# Reviewing a minibinder series against 6-carboxy-5,6,7,8-tetrahydropterin synthase

The binder covers a largely hydrophobic surface on 6-carboxy-5,6,7,8-tetrahydropterin synthase from Eubacteriales, formed by several strands, their neighbouring helices and a helix near the C-terminus. All structures and binding outcomes described here come from computation, and none has been measured in a laboratory.

Target sequence: MNDKYRRYNFKFYLNASHAIYLSGKLGQSHPHTWEIALDTIKIGDDFVQFDAIERMIESYLIFFQDKNLNQTSPFDSMNPTLETISSYFKDEIGKLLAEKGWALIRIEVAETPSRSYIIDLSDDYLSNFAPFDTTSRPSSGASERLSDEADRLLDQILD

Starting binder, 64 residues: NRRLERRAAIYAIIVHFLAAQWFRARREAERNGGTPAEQRRLRELRRETRGVLYEYAVTLDMMQ

This is the structural model for those sequences.
């Protein structure tokens, strides 16, 4: 089990400018060197090819490099805040990683070295399951009770 | 407890990922008529998902 779920961090850099709306008014455009940090899990026991992941994500980011995000899809149709930019990259990079058998568990997007937004997907997934059934004692029957709970959760998730 | 909470959350993420792969594989099998290889992959994904759910349940129980 543990051999299949290796954890890795990748960091990427994006040079792009943005301006945000504050109370309906577009602010001044300003450039950043964004740092995009990804905590990931390799799922499966096959060989890890770091360069393939790095090239895939760098290739995705080329579309945004050296751009004004307010004029670059999809940020030309939303308020491109640190939070909305982070949420979009979480979704799109998460999809790219998933296609290669990598699960994104946390993304941190820093617009400056001292300011970042963190999306930790581990916080979200725990709330998506039904409440754990604790009617059984945690004593001698624990293995059988936990096996039954796993079966119940499996039916919830895959049915 | 912070370590156990993070472990449980990691298992939940892995479960979500495996479930997504299972639903994708099921849609493909429905389109293709459910070849023996497709049916074996569905069973393997279900079995792995169940295994991770057991570890998730164990981890939550350790937090009690």
């Amino acid at each position: 089990m543990n051999d299949k779920y290796r954890r890795y961090n990748f960091k990427f850099y994006l040079n792009a400018s943005h301006a945000i709306y504050l109370s309906g008014k577009l602010g001044q455009s300003h450039p950043h060197t964004w740092e995009i940090a990804l905590d990931t899990i390799k799922i499966g026991d096959d060989f890890v090819q770091f360069d393939a992941i790095e090239r895939m994500i760098e290739s995705y980011l080329i579309f945004f490099q050296d751009k004004n995000l307010n004029q670059t899809s999809p940020f030309d149709s939303m308020n491109p805040t640190l939070e909305t930019i982070s949420s979009y990259f979480k979704d799109e990079i998460g999809k790219l990683l998933a296609e290669k058998g990598w699960a994104l568990i946390r993304i941190e997007v820093a617009e400056t070295p001292s300011r970042s937004y963190i999306i930790d997907l581990s916080d979200d997934y725990l709330s998506n399951f039904a409440p754990f059934d604790t009617t059984s004692r945690p004593s001698s029957g624990a293995s059988e009770r936990l096996s039954d709970e796993a079966d119940r959760l499996l039916d919830q998730i895959l049915d | 407890n912070r370590r156990l909470e993070r472990r449980a959350a990691i298992y939940a993420i892995i479960v979500h990922f495996l479930a997504a792969q299972w639903f994708r594989a099921r849609r493909e099998a429905e389109r293709n008529g459910g070849t023996p290889a497709e049916q074996r992959r569905l069973r393997e994904l279900r079995r792995e998902t169940r295994g991770v759910l057991y570890e998730y349940a164990v981890t939550l129980d350790m937090m009690q």

In the starting design, binder helix 1 lies across target residues I41, I43, I105, L121 and Y125. Binder helix 2 follows the target's C-terminal helix along L146, A150, L153 and L154. Each mutant is built on the running best and compared with it, and all mutations are in the binder.

## 1. A19Y

With A19Y, predicted affinity falls. The alanine, in helix 1, only grazes target I157 and L158. Tyrosine rests against both, but binder F23 loses its contact with L158, which suggests that the ring displaces a useful neighbour. The starting design remains the running best.

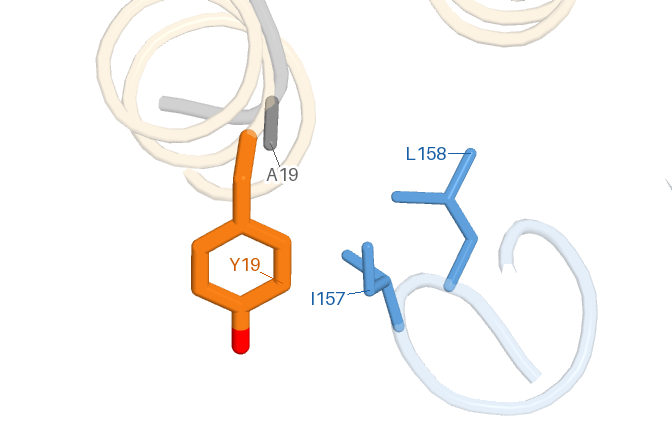
A19Y beside target I157 and L158, with the old side chain in gray, the new one in orange and target residues in blue. Each close-up shows one of several predicted models, with close polar atoms joined by dashes; the text follows the consensus of the predictions, so the two can differ.

## 2. F17T

The F17T mutant is expected to be a stronger binder and becomes the running best. Threonine meets the same target residues as phenylalanine: I43, A98, G101, W102 and A103.

The differences lie elsewhere. Binder R6 gains a salt bridge to target D120 and a hydrogen bond to S122, and binder V15 moves from target F129 to I157. Binder I10 and E48 lose their links to target I41 and Y5, respectively. The smaller side chain may let helix 1 settle more favorably while still covering the same patch.

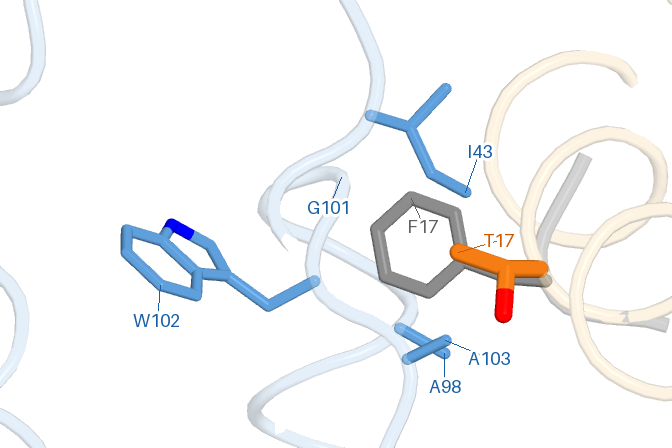
F17T among target I43, A98, G101, W102 and A103.

## 3. A9S

A9S leaves predicted affinity about where it was. Alanine, early in helix 1, touches target S122 and Y125. Serine stays against S122 and hydrogen-bonds to its backbone but gives up Y125, so the gain and loss may cancel. A9 is kept.

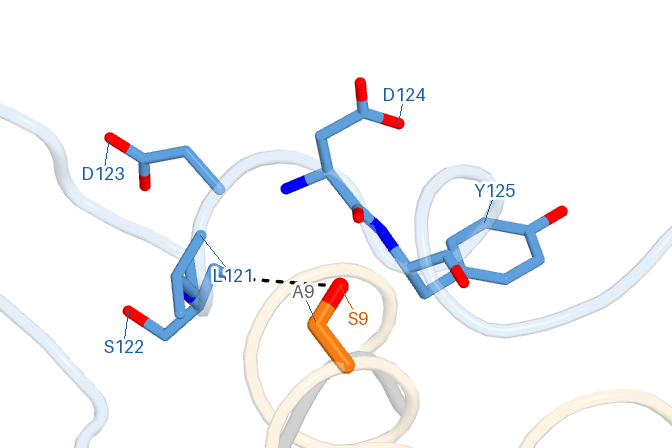
A9S next to the target stretch from L121 to Y125.

## 4. L53F

L53F ranks lower than the running best. Leucine sits in helix 2 against target A150, L153, L154 and I157, and phenylalanine keeps these partners while adding F129. Contacts on helix 1 change too, with binder T17 and Q21 both leaving target G101. The ring may be too bulky to fit without disturbing the other helix, and L53 stays.

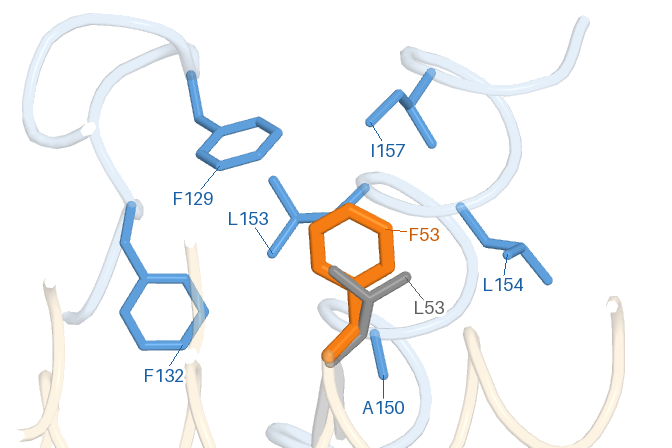
L53F with target F129, F132, A150, L153, L154 and I157.

## 5. V52E

The V52E mutant ranks about the same and is not carried forward. Valine, in helix 2, only brushes target Y5, whereas glutamate lies against it, hydrogen-bonds to it and forms a salt bridge with target K4. The cost of taking water away from a charged group may offset these new interactions.

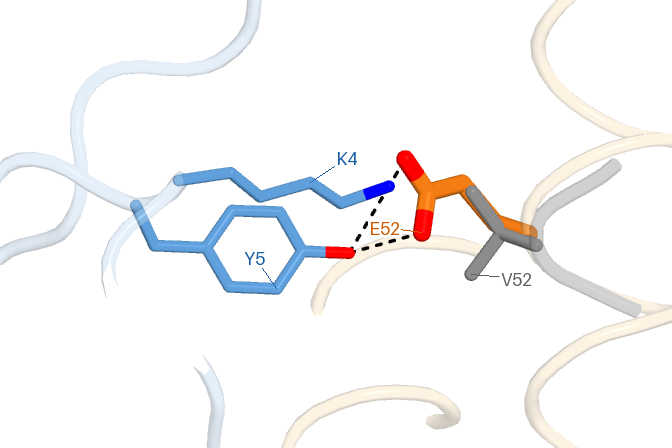
V52E near target K4 and Y5.

## 6. R50Y

Predicted affinity holds steady with R50Y. The arginine in helix 2 hydrogen-bonds to target S147, pairs with D151 and leans on L154. Tyrosine replaces the polar links with close contact to A150, D151 and L154. The position apparently accepts either way of covering this helix, and the running best retains R50.

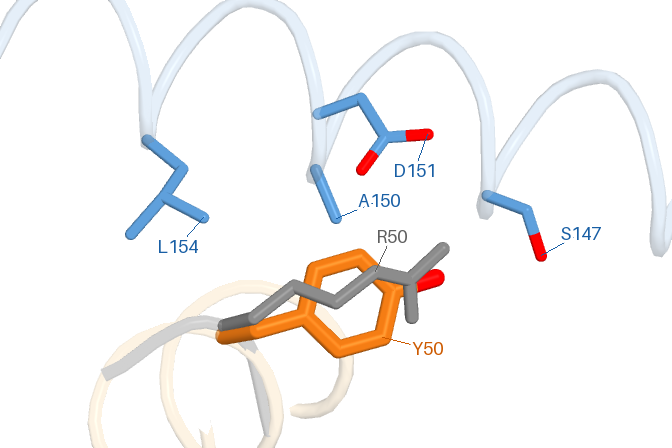
R50Y facing target S147, A150, D151 and L154.

## 7. R6D

R6D is expected to be a much weaker binder. Near the start of helix 1, arginine forms salt bridges with target D120 and D123 and a hydrogen bond with S122. Aspartate makes no lasting contact with the target. Losing those bonds and bringing a negative charge toward an acidic patch probably both contribute, and R6 is retained.

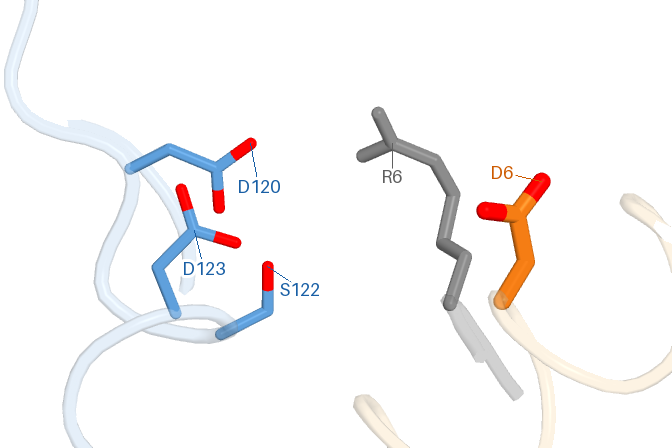
R6D with target D120, S122 and D123.

## 8. V58L

V58L makes no appreciable difference to the ranking. The longer leucine turns a glancing contact between helix 2 and target L146 into a fuller one. That extra hydrophobic contact appears to be worth little here, so V58 stays.

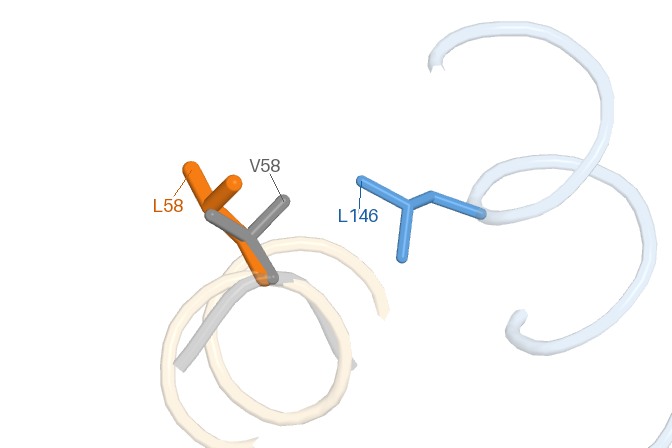
V58L beside target L146.

## 9. H16E

The H16E mutant is expected to bind about as well as the running best. Histidine, midway along helix 1, has no consistent target partner in this background. Glutamate lies against target Y125 and hydrogen-bonds to it, while binder Q21 loses target G101. As with V52E, a new polar bond brings no net predicted gain, and the mutation is set aside.

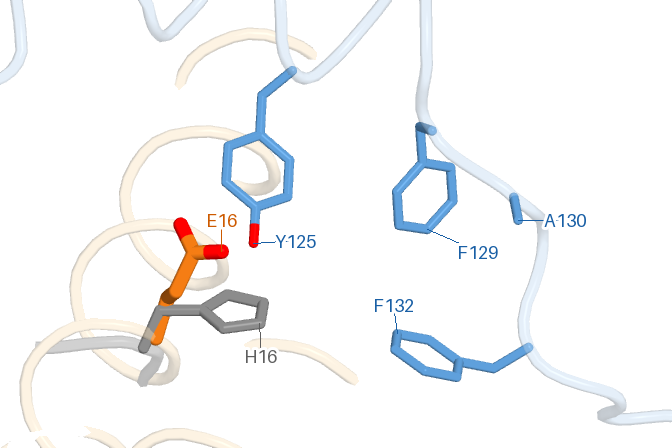
H16E with target Y125, F129, A130 and F132.

## 10. I13R/A57K

Predicted affinity falls sharply with I13R/A57K, and neither mutation is kept. Binder I13 nestles against target I105, L121 and S122. Arginine still meets I105 and L121, reaches N128 and hydrogen-bonds to the L104 backbone, but it brings a charge into a hydrophobic site.

On helix 2, A57 only skims target L146 and E149, while lysine forms a salt bridge with D151. Binder R50 also loses its bond to the target S147 backbone. Burying a charge at position 13 is a plausible cause of the drop, though the two mutations cannot be separated.

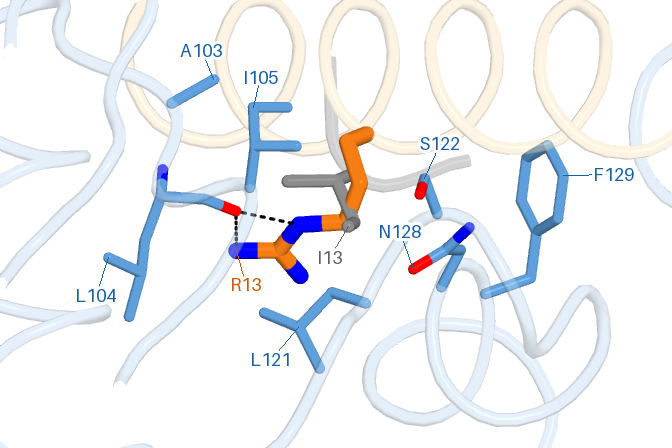
I13R among target L104, I105, L121, S122 and N128.

## 11. R50E/L53Y

R50E/L53Y ranks far lower and is dropped. Glutamate loses all of the arginine's contacts with target S147, D151 and L154. Tyrosine keeps only L154 from the leucine's hydrophobic patch, and the binder moves on the target.

Since R50Y is tolerated, losing the arginine's polar bonds seems an insufficient explanation. Repulsion between binder E50 and target D151, a poor fit for another ring at position 53, or both could be responsible.

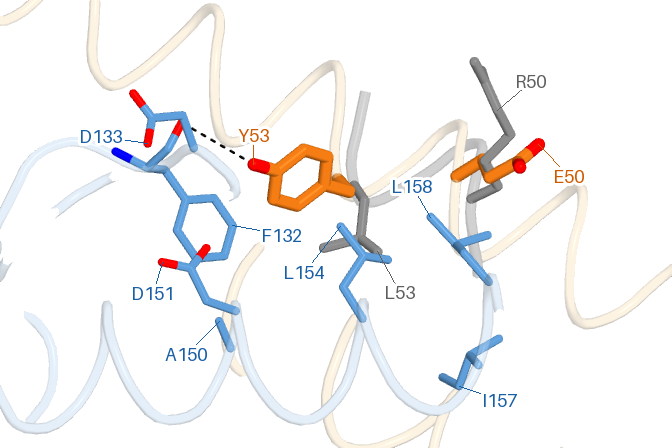
R50E/L53Y with target A150, D151, L154, I157 and L158.

## 12. A12R/I13E

The A12R/I13E mutant is expected to be a weaker binder, leaving the running best unchanged. Alanine at 12 touches target Y125, but arginine finds no stable partner. Glutamate at 13 retains target L121 and loses I105 and S122, and the binder sits differently. The result again fits a need for a hydrophobic residue at 13, although A12R may share the blame.

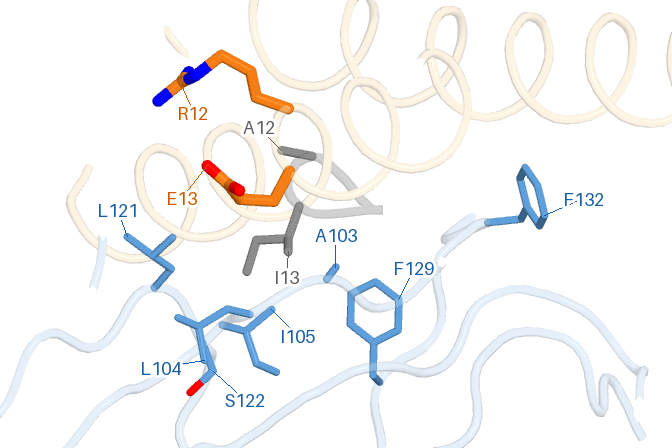
A12R/I13E near target I105, L121, S122, F129 and F132.

## 13. Q21K

Q21K ranks lower. Glutamine, in helix 1, touches target G101, whereas lysine meets L126 in a repositioned complex. Binder R6 loses its bonds to target D120 and S122, and binder E5 ends up close to the like-charged target E99. The penalty probably reflects this wider rearrangement, though the contacts do not show why lysine prompts it. Q21 stays.

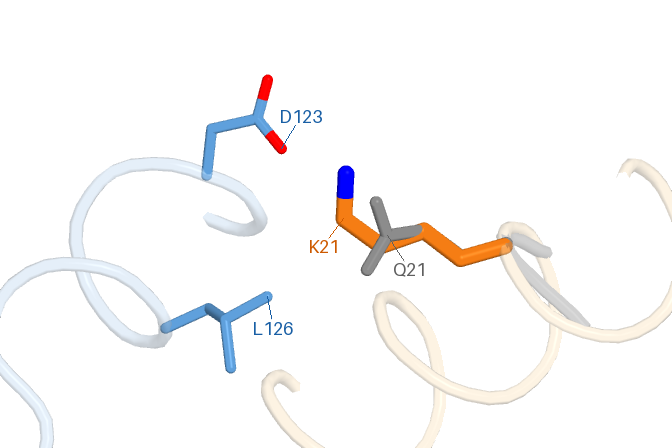
Q21K with target D123 and L126, the old binder laid onto the new pose.

## 14. A20Y/V52A

Predicted affinity rises with A20Y/V52A, and both mutations enter the running best. Alanine at 20 hardly reaches target A98, while tyrosine extends from helix 1 across K95, A98 and E99 and hydrogen-bonds to E99. Position 52 has only a faint contact with target Y5 before and after.

Elsewhere, binder R46 and E48 gain salt bridges to target D159 and K4, respectively. The tyrosine's broader coverage is an appealing explanation, but neither mutation is tested alone, so the credit belongs to the pair.

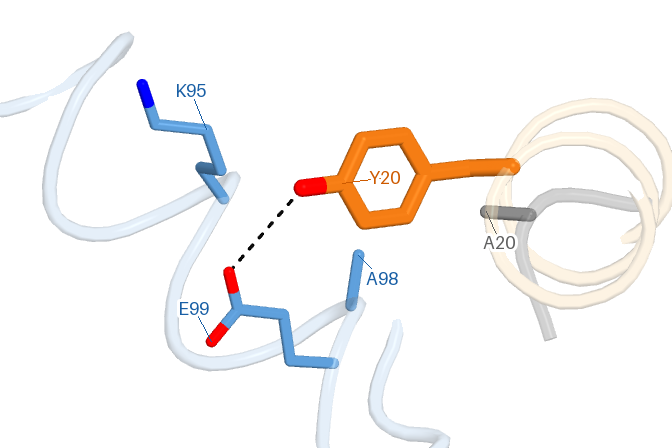
A20Y alongside target K95, A98 and E99.

## 15. V15A

V15A ranks higher and is carried forward. Valine and alanine both make only marginal contact with target I157, so the site itself does not explain the gain. Binder H16 and A19 now rest against I157, suggesting that a smaller side chain lets this part of helix 1 draw closer.

The hydrogen bond from binder Y20 to target E99 and the salt bridge from binder R46 to target D159 both disappear. Neither seems essential to a high ranking.

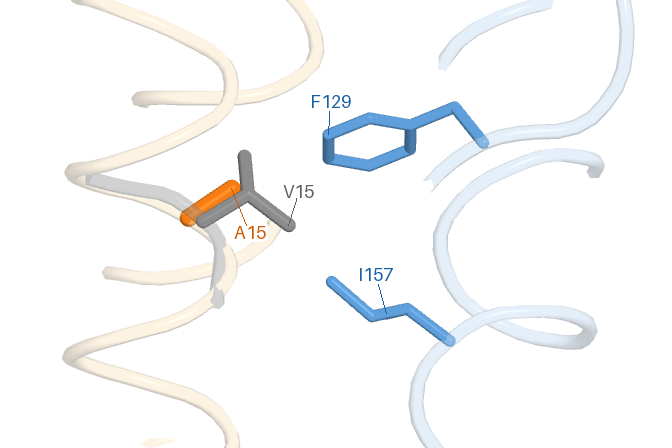
V15A near target F129 and I157.

## 16. T17F/R24A

With T17F/R24A, predicted affinity falls steeply, and the pair is rejected. Phenylalanine adds target G101 and W102 to the threonine's contacts with I43, A98 and A103. Further along helix 1, alanine at 24 loses the arginine's salt bridge and all steady contact with target E99. Binder Y20 also leaves target A98, and binder Q21 loses its hydrogen bond to the E99 backbone.

The earlier F17T result suggests that the returning ring does some of the harm. The lost salt bridge may add to it, but its share is unknown.

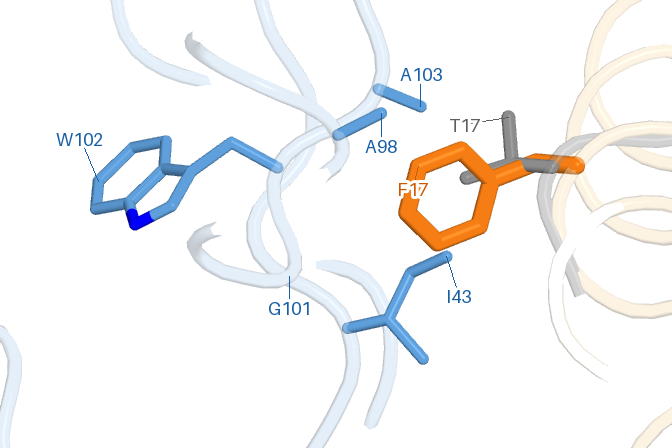
T17F among target I43, A98, G101, W102 and A103.

## 17. Y11I/H16Y

Y11I/H16Y is expected to be a weaker binder and is not adopted. Tyrosine at 11 covers target M1 and Y5, while isoleucine reaches only Y5. Tyrosine at 16 adds target Y125 to the histidine's contacts with F129 and I157. Binder I10 also loses target M1, and binder E48 loses its salt bridge to K4. A looser hold on the target's N-terminus may outweigh the added contact, although crowding at 16 is also possible.

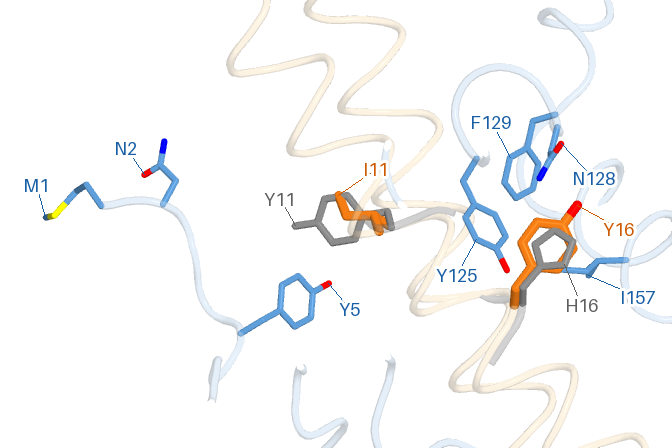
Y11I/H16Y with target M1, Y5, Y125, F129 and I157.

## The best design and what the target favors

The best design overall is mutant 15, which carries V15A/F17T/A20Y/V52A. It ranks far higher than the start, and its interface is predicted with confidence.

Final binder sequence: NRRLERRAAIYAIIAHTLAYQWFRARREAERNGGTPAEQRRLRELRRETRGALYEYAVTLDMMQ

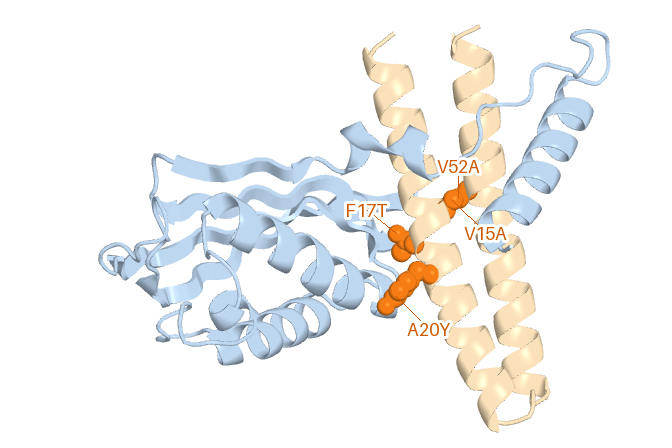
The whole final complex, with the target in pale blue, the binder in pale orange and the side chains of V15A/F17T/A20Y/V52A as orange spheres.

The predictions favor a hydrophobic core with aliphatic side chains at its center. Binder I13 lies against target I105 and L121, binder I10, I14 and L18 cover the strand bearing I41 and I43, and binder L53 meets target F129, L153 and L154. Aromatic residues extend this surface, with binder Y11 on target M1 and Y5, binder W22 and F23 on L158, and binder Y54 on L146 and A150.

On helix 1, the predictions prefer small residues at 15 and 17, namely alanine and threonine. Tyrosine at 20 is favored when it comes with alanine at 52.

Around the core, the favored charges complement the target's. Binder R24, R46 and R50 pair with target E99, D155 and D151, while binder E48 and D61 pair with K4 and R145. Glutamine suits binder position 21, where it bonds to the target backbone at A98 and E99. Arginine is much preferred to aspartate at binder position 6, although its salt bridges are not among the final model's contacts.

The predictions argue against large rings at binder positions 17, 19 and 53, aspartate at 6 and lysine at 21. Charges at 13 and glutamate at 50 also look unfavorable, on the evidence of double mutants only. The single substitutions at 9, 16, 50, 52 and 58 are tolerated without benefit, so a new contact is best judged together with what it costs the rest of the interface.